# A minibinder for a DUF6036 family nucleotidyltransferase

The target was a DUF6036 family nucleotidyltransferase from Actinomyces wuliandei.

Target sequence: MSSTPAGDEPHPGPPLTGERLLGLFGLVEEGLARRGEHAVLFVVGGAAIALAYDAARSTRDVDALFRPAPVVREVIEEVAAREGLEPDWVNDAAKGFLPGDDPEARTVLEARHLLVQVASPAYLLAMKIHSGRGRRDMDDAARLAVLTGSLSSCLCERVDQR

Starting binder sequence: SNEEEDEEIKAFIKELYNKYKGLSFEEFYELVLEMLDEEEEKFLKELPEKYKNDEEFKEKFKEIVFDRIRKVLKEVAKELSQ

Here is the predicted structure of the unmutated complex.
């Protein structure tokens, strides 16, 4: 179950922020448009945190499901070559560990040819608990960022009601 | 690390309390506990279908995520009530 690549081998580029990722997804959109193709990405892990839940976070790669897989891989590799990234900077290596559909997924990019969604807070936390049960090296920062964002929103609403 | 995470949670709780100047700490504390109960119930309902009927997983989910925040909230309460 510990088959997730740790990213131990250095890649020469800087870590990817949520802002940088959105720009790169714009390039993926353009590649899909040139091919007349449409695609959906469902992003998990650290990239999901950087995109939707903690702007201060960055990631080394993007764990995602994507469909249709062949054309998305083609475009991912094309963008990588142009931007100096690894050919699999978006990859589906975690595919077998995903616990199914996420009806609470959040859209972070909705363009003509590309839809990018990130996993919901509950889905991300469930993945961490399932895969890392009792492990000290769980991504505690991701857990904290998700929970503190939720608590801050809820408290603001409660104080306004009073 | 557990110690670093606990300190981050404490800092967040204290910052949040200071932001809402109309509340006594007792009022704030009770609101946060109510919100934690509600957020826990919400997260359990939003779990992937695979886990919705898995009571052992649900217990671990509560323990790892929510009970730790409750513990840190109690520590803050002890610090501020003195």
């Amino acid at each position: 179950m510990s088959s997730t690549p740790a990213g131990d081998e250095p890649h020469p580029g800087p870590p990817l922020t949520g802002e940088r990722l959105l720009g790169l997804f714009g390039l993926v959109e353009e590649g899909l448009a040139r091919r007349g193709e449409h695609a959906v990405l469902f992003v998990v892990g650290g990239a999901a945190i950087a995109l939707a839940y903690d702007a201060a976070r960055s990631t080394r790669d993007v764990d995602a499901l994507f469909r249709p897989a062949p054309v998305v891989r083609e475009v991912i590799e094309e963008v990588a070559a142009r931007e100096g990234l690894e050919p699999d900077w978006v990859n589906d290596a975690a595919k077998g560990f995903l616990p199914g559909d996420d009806p609470e997924a959040r859209t972070v990019l909705e363009a003509r040819h590309l839809l990018v969604q990130v996993a919901s807070p509950a889905y991300l936390l469930a993945m961490k608990i399932h895969s890392g049960r009792g492990r000290r090296d769980m991504d505690d920062a991701a857990r904290l960022a998700v929970l503190t964002g939720s608590l801050s929103s809820c408290l603001c609403e409660r104080v306004d009601q009073r | 690390s557990n110690e670093e995470e606990d300190e981050e949670i404490k800092a967040f709780i204290k910052e949040l309390y200071n932001k809402y100047k109309g509340l006594s700490f007792e009022e704030f504390y009770e609101l946060v506990l109510e919100m934690l109960d509600e957020e826990e119930e919400k997260f359990l309902k939003e779990l992937p279908e695979k886990y919705k009927n898995d009571e052992e997983f649900k217990e671990k989910f509560k323990e790892i995520v929510f009970d730790r925040i409750r513990k840190v909230l109690k520590e803050v309460a002890k610090e501020l009530s003195q």

Nothing here was measured: all structures and effects on binding are computed predictions.

## The aromatic core and its borders

The starting binder was the first template, the running best from which each variant was made and against which it was judged. E39D+F57R was predicted to bind far more weakly. In the template, binder Glu39 lay against target Cys154, and binder Phe57 covered target Ala126, Ile129 and His130. The variant could not be placed reliably on the target. A charged arginine probably suited that largely nonpolar patch poorly, although the shorter acid at position 39 may have contributed.

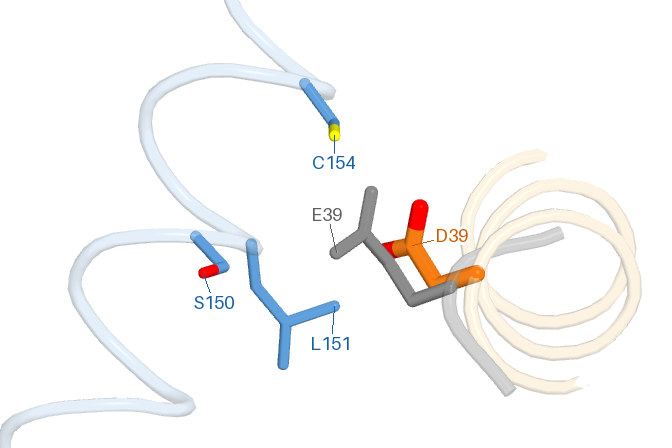
E39D overlaid on the template near target Ser150, Leu151 and Cys154, with the old side chain in gray, the new one in orange and target residues in blue. The close-ups each come from a single predicted structure, whose polar contacts are dashed; some don't hold up in repeat predictions, and the text doesn't count them.

E39D+F61Y was expected to reduce affinity. Binder Phe61 had rested on target Leu125 and Ile129, where an added hydroxyl might be buried without a partner. No dependable complex emerged to support that idea, and E39D could equally have been responsible.

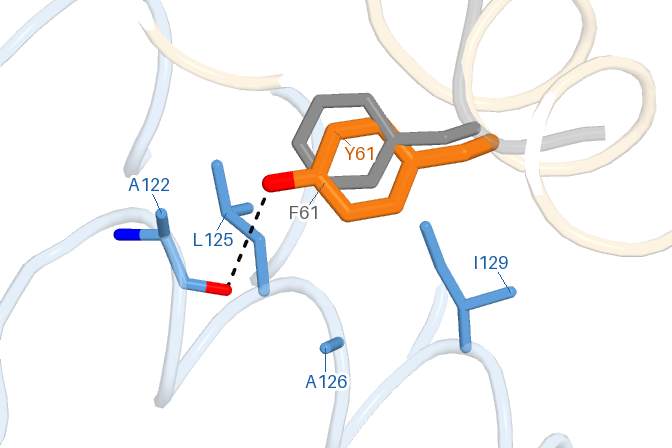
F61Y beside target Ala122, Leu125, Ala126 and Ile129.

P48V+F66Y brought a large predicted loss. Pro48, in the loop between the binder's second and third helices, had fitted against target Pro99, Tyr123 and Ala126, while binder Phe66 met target Leu147. The variant's position was uncertain, but a loop loosened by the loss of proline and a hydroxyl next to leucine were both plausible causes.

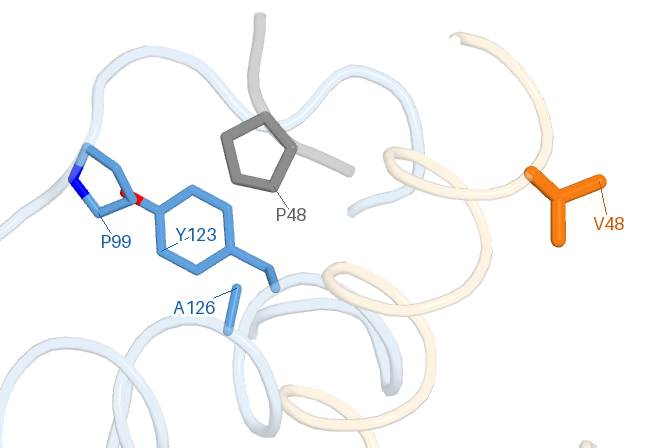
P48V overlaid on the template, with target Pro99, Tyr123 and Ala126.

V65Y was predicted to bind more tightly. In the binder's third helix, valine had touched target Leu125 and Leu147. Tyrosine lay against target Leu125, Ile129 and Arg143 and formed a hydrogen bond to the Leu125 backbone. The larger ring apparently filled available space while bringing its hydroxyl to a polar partner. Elsewhere, binder Leu31 reached target Arg162, and binder Phe57 lost target His130. This variant became the template.

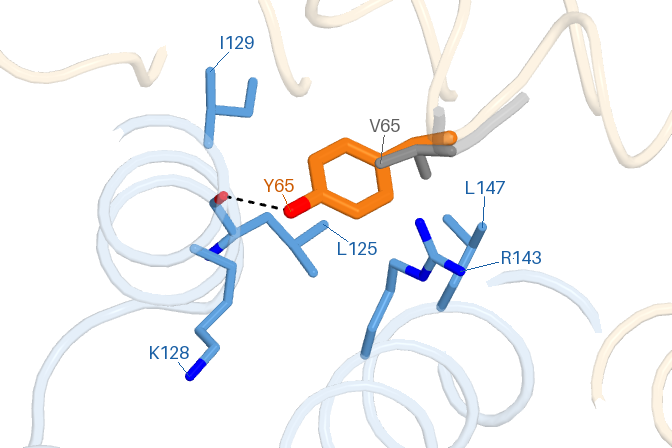
V65Y among target Leu125, Lys128, Ile129, Arg143 and Leu147.

## The second helix and the adjoining loop

For E38Y+L47Y, the prediction was much weaker binding. Binder Glu38 had formed a salt bridge with target Arg158, whereas Leu47 in the binder's loop only grazed target Ala122 and Ala126. The changes removed a complementary charge and added bulk to the loop. Either might have been costly, and the modelled complex was too uncertain to distinguish them.

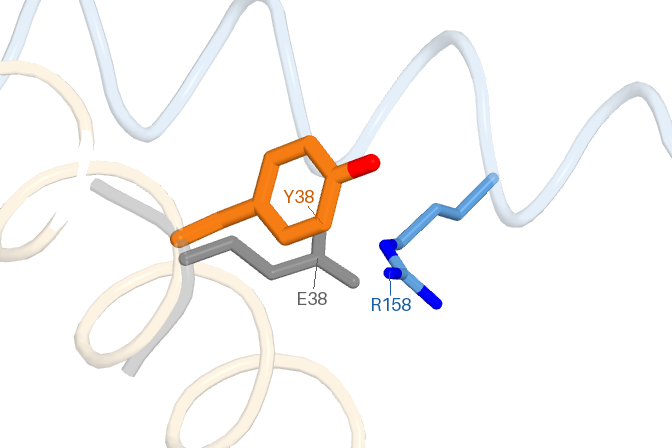
E38Y overlaid on the template next to target Arg158.

Y51F+F57E was predicted to bind far worse. Binder Tyr51 had contacted target Pro99 and Ala126, and binder Phe57 target Ala126 and Ile129. No reliable arrangement was found for the variant. Charges of both signs at position 57 had now accompanied large predicted losses, suggesting a need for a nonpolar side chain, although neither was tested alone.

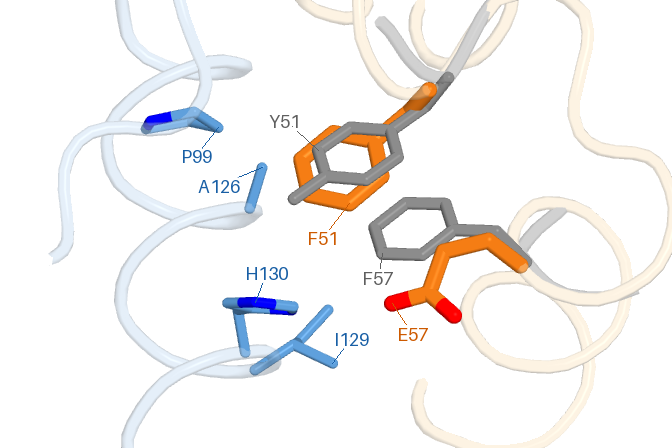
Y51F+F57E with target Pro99, Ala126, Ile129 and His130.

M35S+E39L was expected to enhance affinity. Binder Met35 had spread across target Leu151, Cys154, Leu155 and Arg158, of which the small serine retained Cys154 and Leu155. One helical turn along, binder Glu39 had touched target Leu151 and Cys154, and leucine now met Ser150 and Leu151. Binder Phe12 also gained target Ser152, and binder Val32 gained target Leu155. Leucine probably matched this mostly nonpolar surface better than a carboxylate, and serine may have let the helices settle together, but their contributions could not be separated. Both changes joined V65Y in the template.

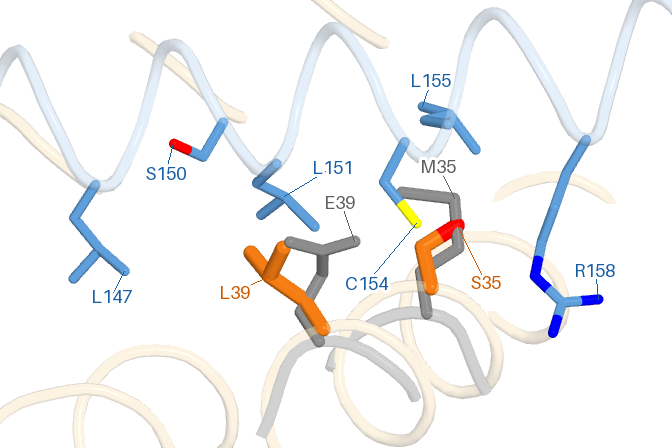
M35S+E39L facing target Leu147, Ser150, Leu151, Cys154, Leu155 and Arg158.

E34I+F61H gave a large predicted loss. Isoleucine could not preserve the salt bridge from binder Glu34 to target Arg158, and histidine offered a more polar ring where binder Phe61 had covered target Leu125, Ala126 and Ile129. Without a trustworthy model of the complex, both remained possible explanations.

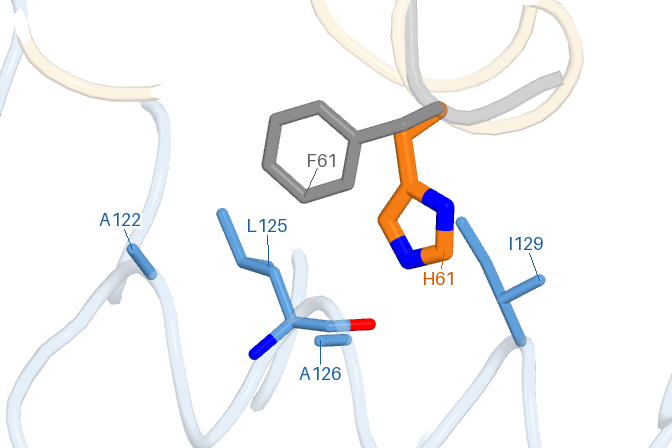
F61H overlaid on the template near target Ala122, Leu125, Ala126 and Ile129.

## The amino terminus, the loop and the third helix

S1Y left predicted affinity essentially unchanged. Neither serine nor tyrosine at the binder's amino terminus made a lasting contact with the target, so the added ring seemed to have nothing to hold. The change was not retained.

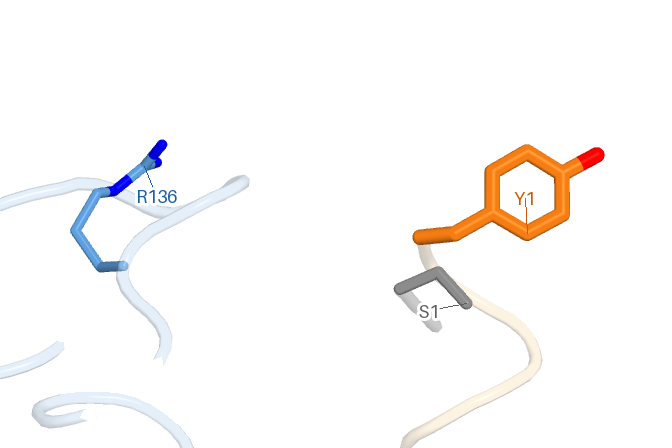
S1Y shown with target Arg136.

L47F was predicted to bind more weakly. The binder's leucine had brushed target Ala122 and Ala126, and phenylalanine brushed only Ala126. Such marginal contacts did not explain the result, although together with the earlier variant containing L47Y it suggested that the loop accommodated an aromatic ring poorly here.

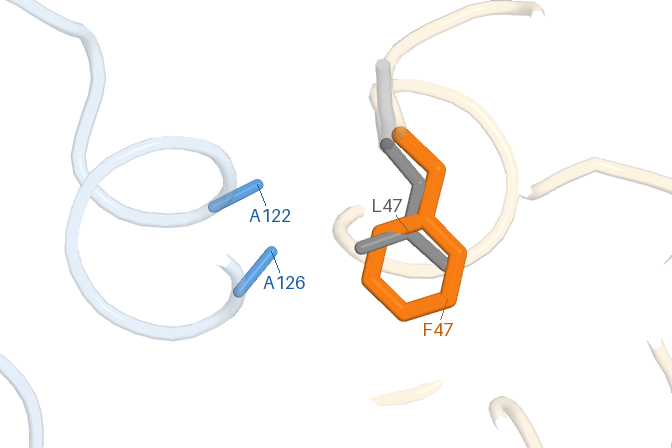
L47F beside target Ala122 and Ala126.

K50E+Y65T was expected to reduce affinity. Binder position 50 stayed against target Pro99 despite the reversed charge. Threonine at binder position 65 still touched target Leu125 and Leu147, but gave up the backbone hydrogen bond and the contact with Arg143. This agreed with the predicted benefit of V65Y, though a cost from K50E could not be excluded.

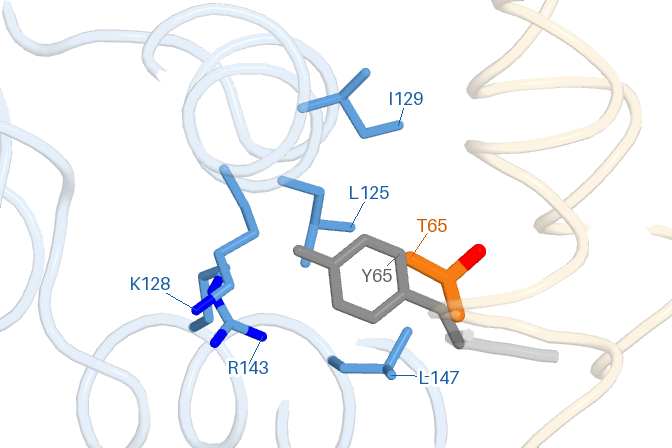
Y65T among target Leu125, Lys128, Ile129, Arg143 and Leu147.

## The charged rim and the flanks of the core

With E5N+Y20E, predicted binding stayed about the same. Binder Glu5 had paired with target Arg143 while lying close to the like charge of Asp140. Asparagine barely reached target Asp140 and Leu144, and removing an attraction along with a repulsion may have had little net effect. Binder position 20 kept target Val159 but lost Leu155. The template remained as it was.

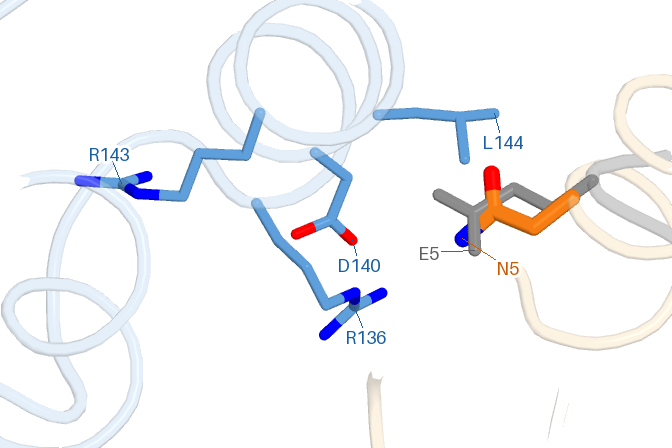
E5N with target Arg136, Asp140, Arg143 and Leu144.

L36Y+E46D was predicted to bind worse. Binder position 36 still contacted target Leu151, and the shorter acid at position 46 remained near the like charge of target Glu104. However, binder Phe12 lost target Ser152, and binder Ile69 lost target Leu151. The bulky tyrosine may have wedged these surfaces apart, although its effect was not isolated.

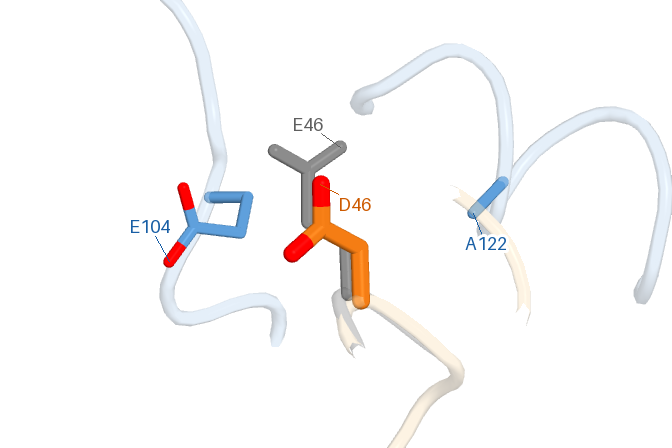
E46D next to target Glu104 and Ala122.

E8L+F28H made no clear difference to predicted affinity. In the binder's first helix, Leu8 kept the glutamate's contact with target Leu144 and added Ala141. In the second, His28 lost the phenylalanine's hold on target Leu155. The effects may have cancelled, or both may have been small. Neither change was carried forward.

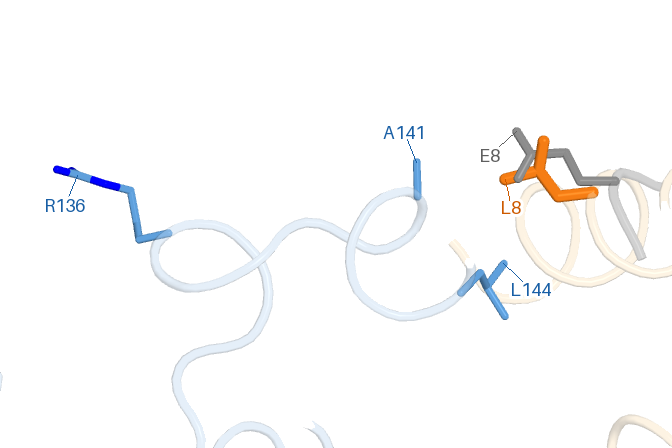
E8L with target Arg136, Ala141 and Leu144.

L36A+I64M produced a predicted gain. Binder Ala36 only skimmed target Leu151, against which leucine had packed, and binder Met64 touched target Ile129 just as isoleucine had. Some contacts elsewhere disappeared, including that of binder Tyr51 with target Pro99, so the contacts did not account for the outcome. Less crowding at position 36 or a more adaptable side chain at position 64 might have helped. Both changes were kept.

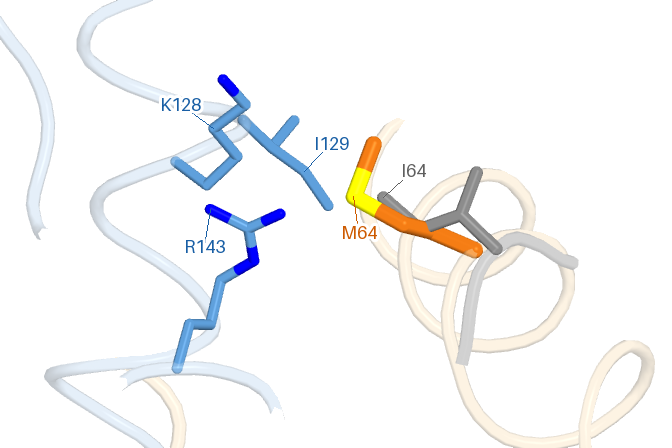
I64M beside target Lys128, Ile129 and Arg143.

## The interface as a whole

The best design carried M35S+L36A+E39L+I64M+V65Y. It was predicted to bind far more tightly than the starting binder, and its interface was modelled with confidence.

Final binder sequence: SNEEEDEEIKAFIKELYNKYKGLSFEEFYELVLESADELEEKFLKELPEKYKNDEEFKEKFKEMYFDRIRKVLKEVAKELSQ

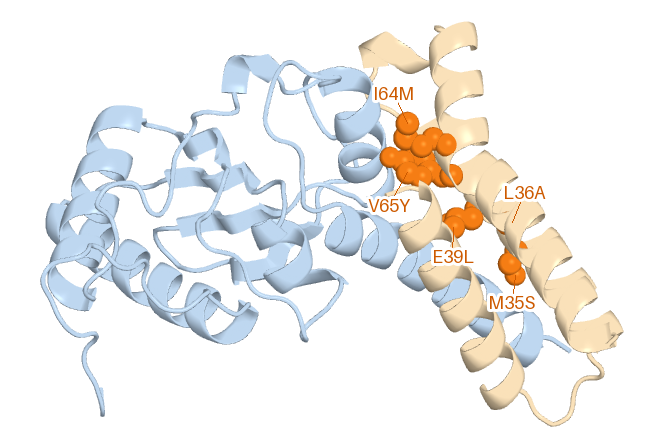
The final complex, with the target in pale blue, the binder in pale orange and side chains that differ from the start as orange spheres.

The predictions favored a broad nonpolar face covering two helical stretches of the target. Binder Phe43, Phe57, Phe61, Met64 and Tyr65 met the stretch from target Pro121 to Ile129, while binder Phe12, Leu16, Leu31, Leu39, Phe66 and Ile69 met that from target Leu147 to Leu155. At the edges, binder Glu34 and Glu38 paired with target Arg158, binder Pro48 rested on target Pro99, and binder Tyr51 formed a hydrogen bond with target His130.

The clearest predicted preference was for tyrosine at binder position 65, long enough to reach the backbone of target Leu125. Paired changes also favored small side chains at binder positions 35 and 36, together with leucine at 39 and methionine at 64. Positions 1, 5, 8, 20 and 28 tolerated the changes tried.

The predictions argued directly against phenylalanine at binder position 47. With less certainty, since the changes came in pairs, they favored avoiding a charge at 57, more polar rings at 61 and 66, aspartate at 39, a bulky ring at 36, and the loss of Pro48 or of the acids facing target Arg158.